Target, a baseplate J/gp47 family protein from Symbiopectobacterium: MAGVTSAYVYPLRRGLGTVDVVITSADGLPSTDIISALRTYIDDVRPVTAKNTMVLGTTVKTIDITVWVLLNGISLADATAAIITALTDYIKTLAPGDPFIRSQAEMIISQVSGVVDRNITLPAVNVYPVTDENKIEWMRAGNIEVVAL

Starting minibinder: GISREEILEMLKRYVDLGFKLAERGIPIKPIELEVEGNRVKIRYEVGGESKEEEFPYSREEFNEALERILENL

Here is the predicted structure of the unmutated complex.
């Protein structure tokens, strides 16, 4: 049973007058009891400068990646393992609400020894998280496929 | 580990910190709270440097950590 609870407070995340709070747990969203109690507290104590506050849980957004690589001095199997590790580590650094930036991922792949060139074909563009009143997307690594040129 | 009631109290103090920081009108990177077992970890950035505090939970120690963070930022 996971006992990890994480929270992020984002002062001014959406500009002046905003404070956003994102709450997570290792088992998924925290219980509705905690979210409701926190919203009640905020409604009771809200300063005039924080007129617009969101309390959000998270929902998983899985990122599948396909990358074409040109290799020198490394096997495809070894390159694939290194790239999967590097991309998984990158995705783990993304906080709730952080986008997956394709150019950042390509830079990371380029830093793997033996990779001469690379091109991420999936996703073809940056992936931006969706937010609603209750949830914000939090990126997770999905299937990572590496194809040699 | 840390009870559900204790977690709610931590979150309330954490929200209070967020309100105080927001009143300064200067955007900062989010302050991250992580709870695992009986341990609390808080990560934040001051002057471009990452800072991290980790300790066993107690109400007094948690409140003191938040006061230090407010003073450092």
């Amino acid at each position: 049973m996971a006992g990890v609870t994480s929270a992020y407070v984002y002062p001014l995340r959406r500009g002046l007058g905003t404070v956003d709070v994102v709450i997570t747990s290792a088992d998924g969203l925290p219980s509705t009891d905690i979210i409701s109690a926190l919203r009640t507290y905020i409604d009771d104590v809200r300063p005039v400068t924080a007129k617009n506050t969101m309390v959000l849980g998270t929902t998983v957004k899985t990122i599948d990646i396909t990358v074409w690589v040109l290799l020198n001095g490394i096997s495809l199997a070894d390159a694939t393992a290194a790239i999967i590790t590097a991309l998984t580590d990158y995705i783990k650094t993304l906080a709730p609400g952080d986008p997956f930036i394709r150019s950042q991922a390509e830079m990371i792949i380029s830093q793997v020894s033996g990779v001469v060139d690379r091109n991420i074909t999936l996703p073809a563009v940056n992936v931006y998280p969706v937010t609603d009143e209750n949830k914000i997307e939090w990126m997770r690594a999905g299937n990572i496929e590496v194809v040699a040129l | 580990g840390i009870s559900r009631e204790e977690i709610l109290e931590m979150l309330k103090r954490y929200v209070d910190l967020g309100f105080k920081l927001a009143e300064r009108g200067i955007p900062i990177k989010p302050i991250e709270l992580e709870v695992e077992g009986n341990r609390v970890k808080i990560r934040y950035e001051v002057g471009g440097e990452s800072k991290e505090e980790e300790f066993p939970y107690s109400r007094e120690e948690f409140n003191e950590a938040l006061e230090r963070i407010l003073e450092n930022l």

All structures and outcomes here are model-based predictions, and none has been tested experimentally.

## Trial 1: L33R

Problem: Does L33R, in the binder's first strand, tend to improve or spoil binding?

Solution: It is predicted to spoil it. Binder L33 packs against target A7 and shares a backbone hydrogen bond with it. Arginine loses both contacts and only grazes target V4, while the binder shifts. A long, charged side chain seems to disrupt the pairing of strands.

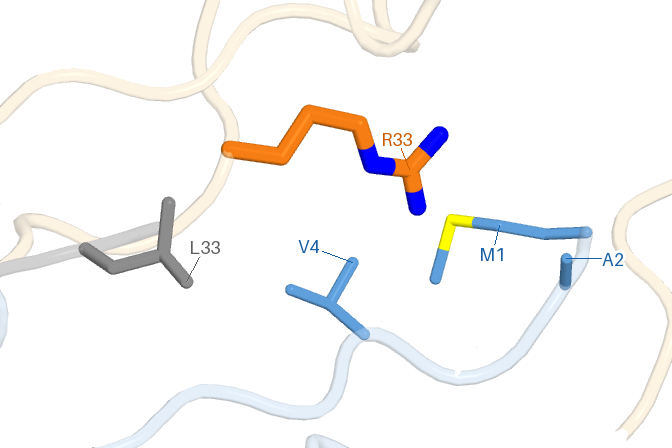
L33R near target M1, A2 and V4, with the old binder overlaid on the new pose (old side chain gray, new one orange, target residues blue). Throughout, dashed lines are the polar contacts of just the one model drawn; some don't hold up in repeat predictions, and the text doesn't count them.

## Trial 2: L11V

Problem: What does L11V, in the binder's first helix, do to the strength of the complex?

Solution: It weakens the modelled complex. Valine still meets target L38, as leucine does, but neighboring helix contacts rearrange and binder E32 loses its hydrogen bond to target Y8. The shorter side chain may fill this hydrophobic site less well.

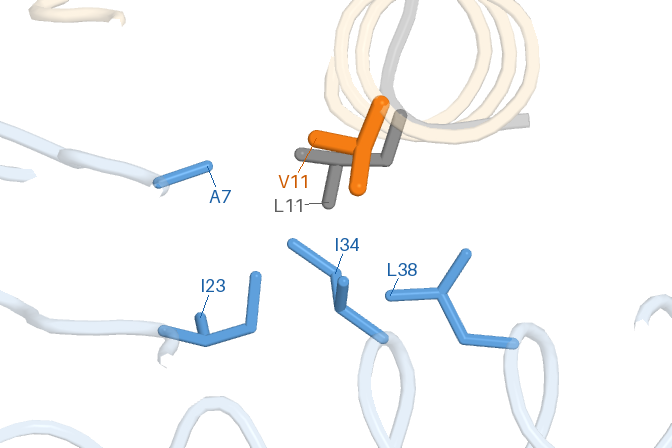
L11V beside target A7, I23, I34 and L38.

## Trial 3: E34I

Problem: How would E34I, in the binder's first strand, change the interaction?

Solution: It is predicted to make little difference, and is not kept. Glutamate and isoleucine both merely brush target T5 and S6, so the added hydrophobic surface probably has little to rest on.

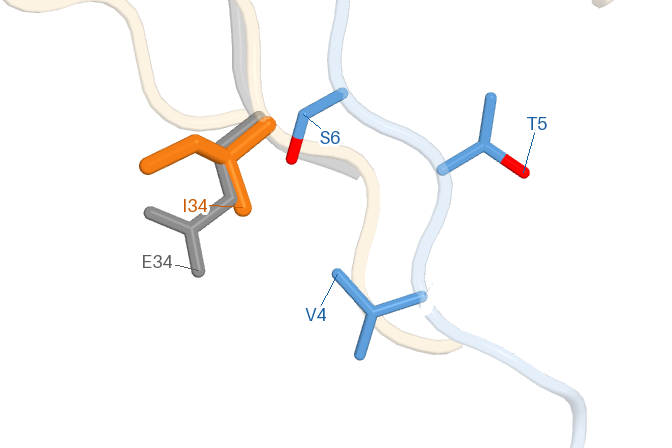
E34I beside target V4, T5 and S6.

## Trial 4: P27K

Problem: Is P27K, in the loop after the binder's first helix, something I'd regret ordering?

Solution: No, predicted binding improves, and this design becomes the parent, the best so far on which further substitutions are made. Proline and lysine both lie against target L12, so the contacts do not explain the gain.

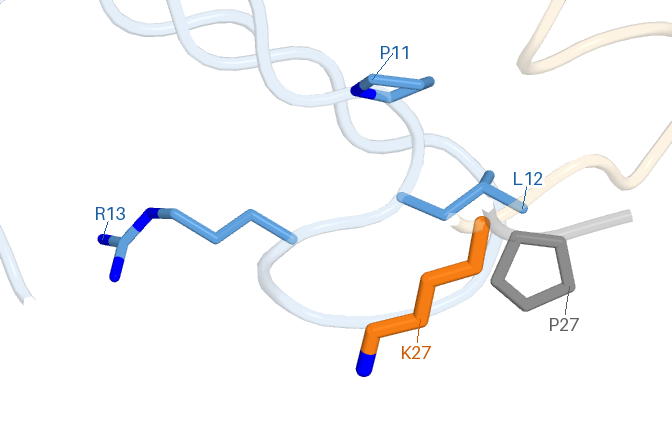
P27K beside target P11, L12 and R13.

## Trial 5: L21E+I31V+E32R+E34Y

Problem: Does L21E+I31V+E32R+E34Y, spanning the binder's helix, loop and strand, help or harm binding?

Solution: It is expected to harm it. Binder E21 retains leucine's contact with target P11, R32 adds a salt bridge to target D98, and Y34 settles against target S6. However, V31 loses isoleucine's packing and backbone hydrogen bond with target V9. That loss may outweigh the gains, though no substitution is tested alone.

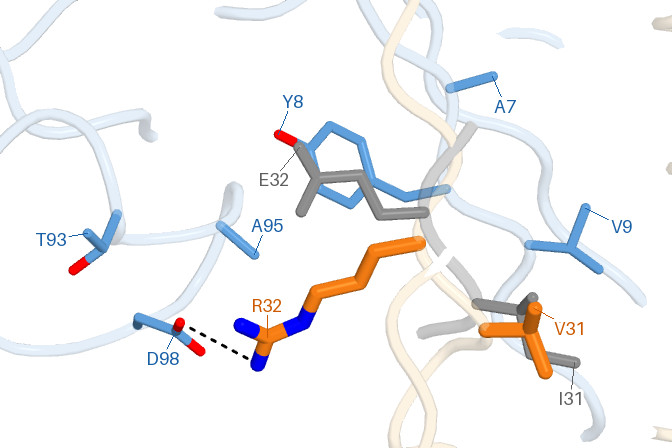
E32R and I31V with target A7, Y8, V9 and D98.

## Trial 6: V15A

Problem: What does V15A, in the binder's first helix, do to the strength of the complex?

Solution: Nothing notable in the prediction, so the parent keeps valine. Alanine gives up target L38 but still reaches target I42, while binder L11 gains contact with target I23. This repacking may offset the smaller side chain.

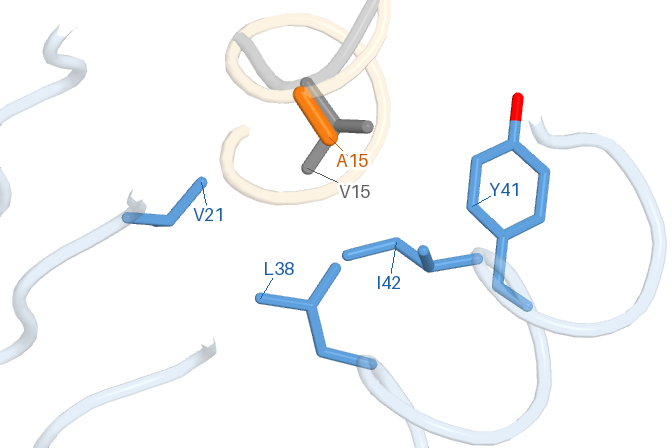
V15A among target V21, L38, Y41 and I42.

## Trial 7: R4Y+K27Y+L33E+E34Y

Problem: How would R4Y+K27Y+L33E+E34Y change the interaction with the target?

Solution: It would greatly weaken it, according to the model. The binder shifts, and its tyrosines find partners: helix residue Y4 meets target D33 and I34, Y27 moves from target L12 to Y10, and Y34 meets target A2. Binder E33 hydrogen-bonds to target S6, but the backbone bond to target A7 is gone. Disturbed strand pairing is a plausible cause, as with L33R, but the other substitutions may contribute.

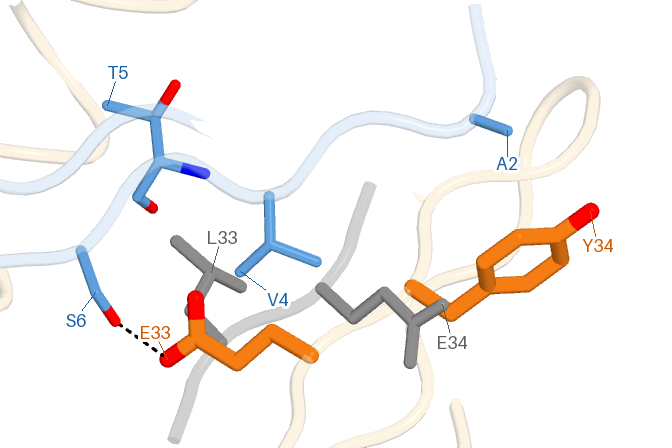
L33E and E34Y near target A2, V4, T5 and S6, with the old binder overlaid on the new pose.

## Trial 8: L11I

Problem: Would I regret ordering L11I, binding-wise?

Solution: No, computed binding improves, and this becomes the parent. Leucine rests on target L38, whereas isoleucine also reaches target A7 and I23. Binder V15 gains target V21, although binder L33 stops packing against target A7. Since valine is also beta-branched yet fares worse than leucine, the site seems to favor isoleucine's shape and size together.

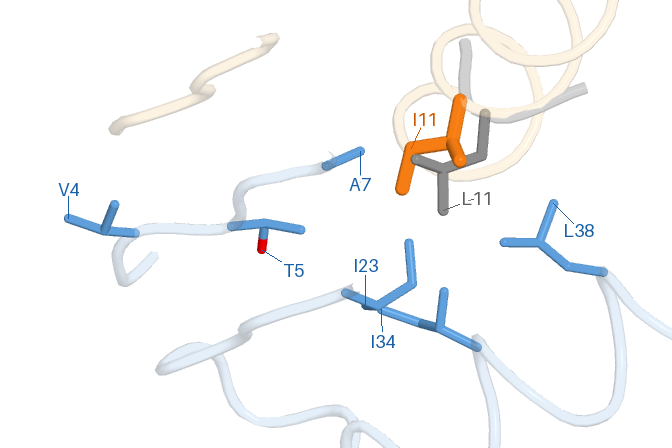
L11I among target A7, I23, I34 and L38.

## Trial 9: R13K+F19A+K27E+L33H

Problem: Does R13K+F19A+K27E+L33H tend to improve or spoil binding?

Solution: It spoils predicted binding badly, and the binder cannot be placed reliably. In the parent's helix, R13 hydrogen-bonds to target Y41, and F19 lies against target V19, I42 and P47. Binder K27 bonds to the backbone of target L12 and R13, and binder L33 pairs with target A7. Removing the aromatic ring, reversing the loop residue's charge or disturbing the strand could each hurt.

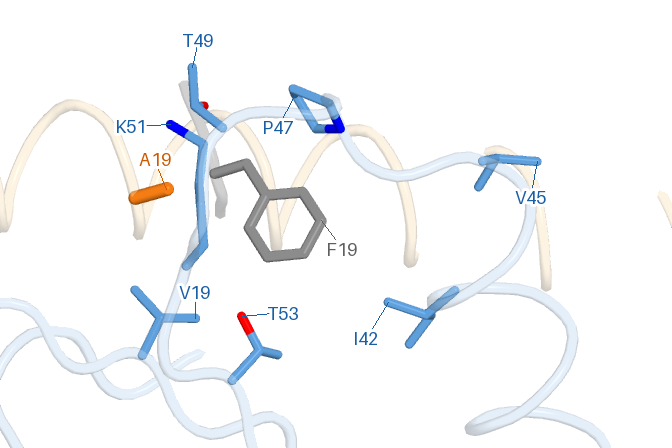
F19A with target V19, I42, V45 and P47.

## Trial 10: Y14L+F19W+I31P+E36R

Problem: What does Y14L+F19W+I31P+E36R do to the strength of the complex?

Solution: It strengthens the modelled complex, and all four substitutions pass into the parent. In the helix, L14 keeps tyrosine's contact with target V9 and adds target A7. The larger W19 leaves target I42 and P47 to span target G17, T18, V19, K51 and N52, and hydrogen-bonds to target T53. Binder P31 preserves the backbone bond with target V9, which proline can accept through its carbonyl.

In the strand, R36 keeps glutamate's contact with target V4 and adds packing and a hydrogen bond to the backbone of target A2. Together these gains apparently outweigh the lost hydrogen bonds from binder R13 and D16 to target Y41.

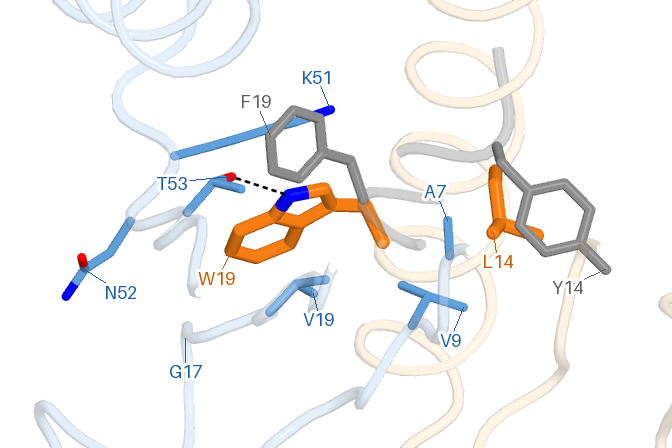
F19W and Y14L with target A7, V9, G17, V19, K51, N52 and T53.

## Trial 11: L33N

Problem: How would L33N change the interaction?

Solution: It is predicted to weaken it severely, leaving no reliable bound arrangement. The parent's L33 holds target A7 through the backbone, yet the side chain evidently matters. Asparagine is polar and a poor strand former, so it may destabilize the strand that presents this bond.

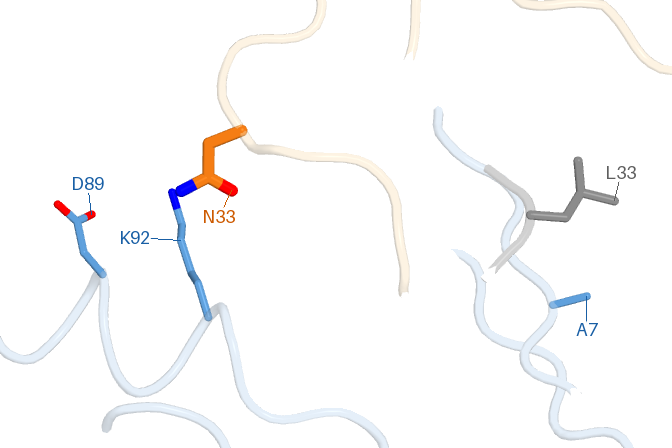
L33N near target A7, D89 and K92, with the variant overlaid on the parent's pose.

## Trial 12: W19F

Problem: Is W19F a substitution I'd regret ordering?

Solution: Probably, as predicted binding gets worse. Phenylalanine lies against target V19, I42, P47 and A50, and the binder's hydrogen bonds to target Y41 return. But it lacks the indole NH to bond with target T53 and gives up target G17, T18, K51 and N52. This reversal supports a contribution from tryptophan itself in trial 10.

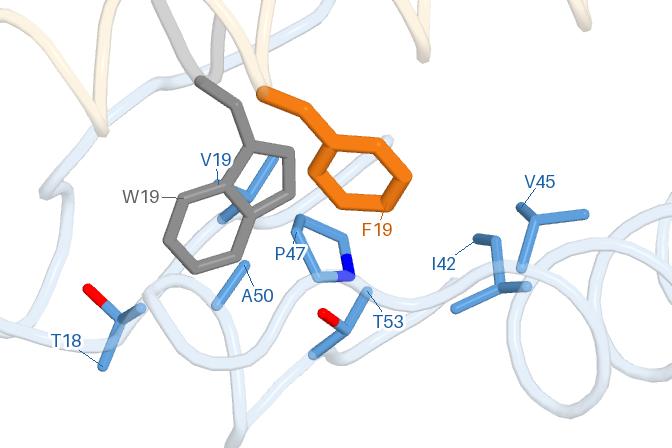
W19F among target T18, V19, I42, P47, A50 and T53.

## Trial 13: L33H

Problem: Does L33H on its own improve or spoil binding?

Solution: It is expected to spoil it badly. Histidine leans on target S6, and the backbone bond to target A7 disappears. The polar ring seems unable to hold the strand as leucine does, which may also account for part of trial 9.

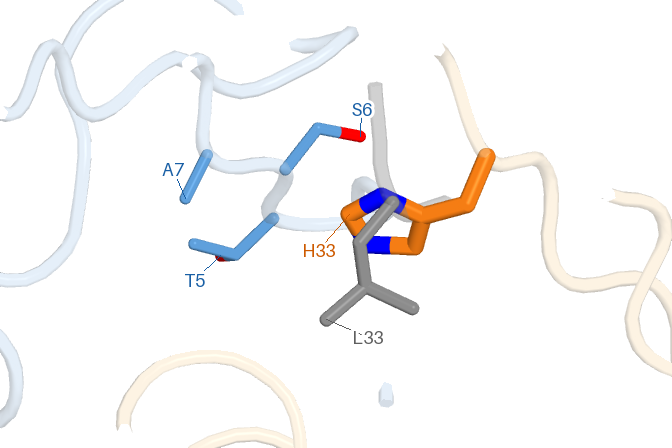
L33H beside target T5, S6 and A7.

## Trial 14: R36L

Problem: What does R36L do to the strength of the complex?

Solution: It sharply weakens the computed complex. Arginine lies along target A2 and V4 and bonds to the backbone of A2, whereas leucine makes no lasting contact. Binder R4 also loses its salt bridge to target D33. Arginine's reach and hydrogen-bond donors probably help secure this end of the strand.

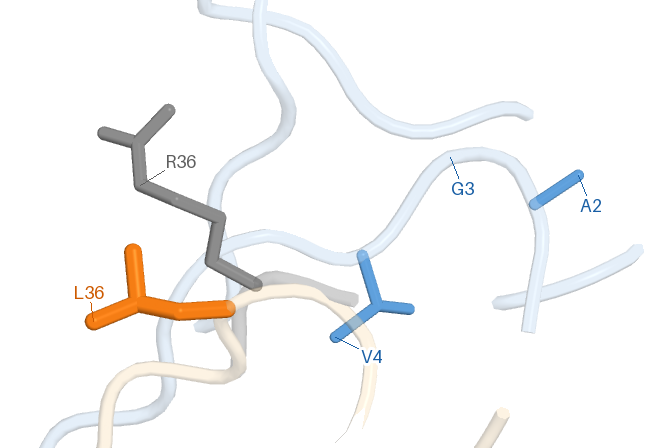
R36L beside target A2, G3 and V4.

## Trial 15: K27G

Problem: How would K27G change the interaction with the target?

Solution: It would weaken it greatly in the model. Lysine rests against target L12, while glycine only skims target P11 and L12. The start of the binder's helix also loses contacts with target L29 and I34. Besides removing packing, glycine may make the loop too flexible.

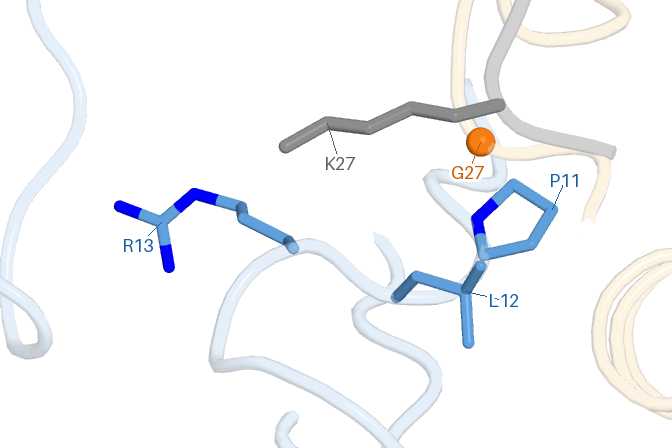
K27G beside target P11, L12 and R13.

## Trial 16: P30E

Problem: Would I regret ordering P30E, in the loop before the binder's first strand?

Solution: Probably, since modelled binding gets worse. Glutamate gains a backbone hydrogen bond with target V9 but loses proline's packing against target Y8 and Y10. New contacts from binder K29 to target Y10 and A95 apparently fail to compensate. Proline's rigid, nonpolar ring may suit these aromatic residues better.

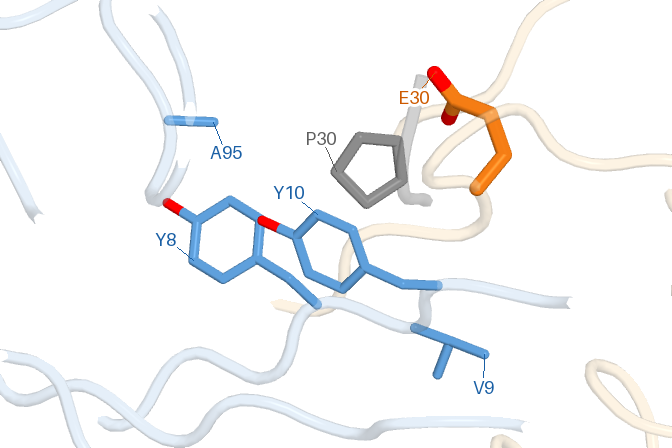
P30E with target Y8, V9, Y10 and A95.

## Trial 17: R4A+E34L+R36M+G37P

Problem: Does R4A+E34L+R36M+G37P tend to help or harm binding?

Solution: It is predicted to harm it severely. Binder A4 meets target M1 but loses arginine's packing with target L29 and salt bridge to target D33. Binder position 34 moves from target V4 to T5, and neither M36 nor the loop residue P37 keeps a stable hold on the target. The loss of R36 echoes trial 14, though its share cannot be separated here.

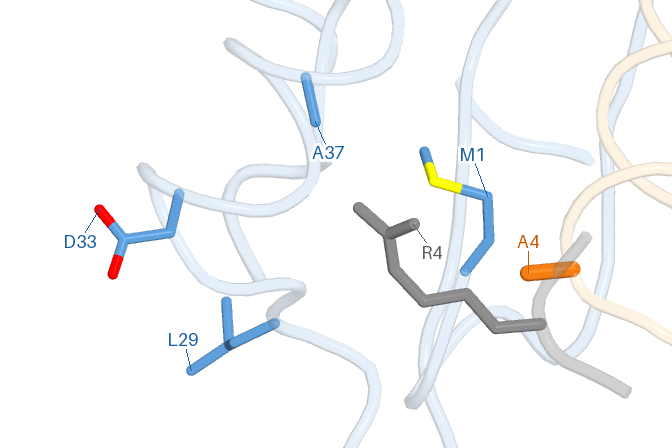
R4A with target M1, L29, D33 and A37.

## What the target favors

The best design comes from trial 10 and carries L11I+Y14L+F19W+P27K+I31P+E36R. It is predicted to bind far better than the starting design, with a confidently modelled interface.

Final sequence: GISREEILEMIKRLVDLGWKLAERGIKIKPPELEVRGNRVKIRYEVGGESKEEEFPYSREEFNEALERILENL

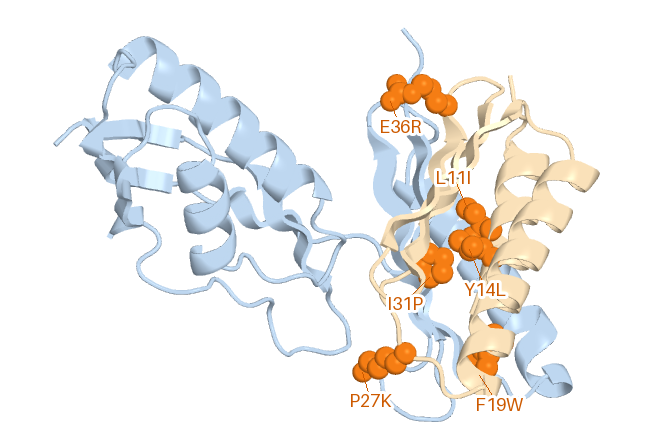
The final complex, with the target pale blue, the binder pale orange and side chains that differ from the start as orange spheres.

The predictions favor a binder that pairs its backbone with the target's strand, joining binder positions 31, 33 and 35 to target V9, A7 and T5. Leucine is preferred at binder position 33, where every polar or charged replacement tried, alone or in combination, fares worse. At position 36, arginine offers the length and donors to reach target A2.

Along the binder's helix, the predictions favor isoleucine at 11, against target A7, I23 and L38, and tryptophan at 19 for broad packing and a hydrogen bond to target T53. In the loop, they favor lysine at 27 beside target L12 and proline at 30 against target Y8 and Y10. Binder R4, L14 and P31 also sit in the interface, but their individual contributions are untested. V15A and E34I are tolerated in earlier parents without predicted benefit.

The changes to avoid, by these predictions, are polar side chains at binder position 33, smaller ones at 11 or 19, glycine at 27, glutamate at 30, and nonpolar replacements for arginine at 36.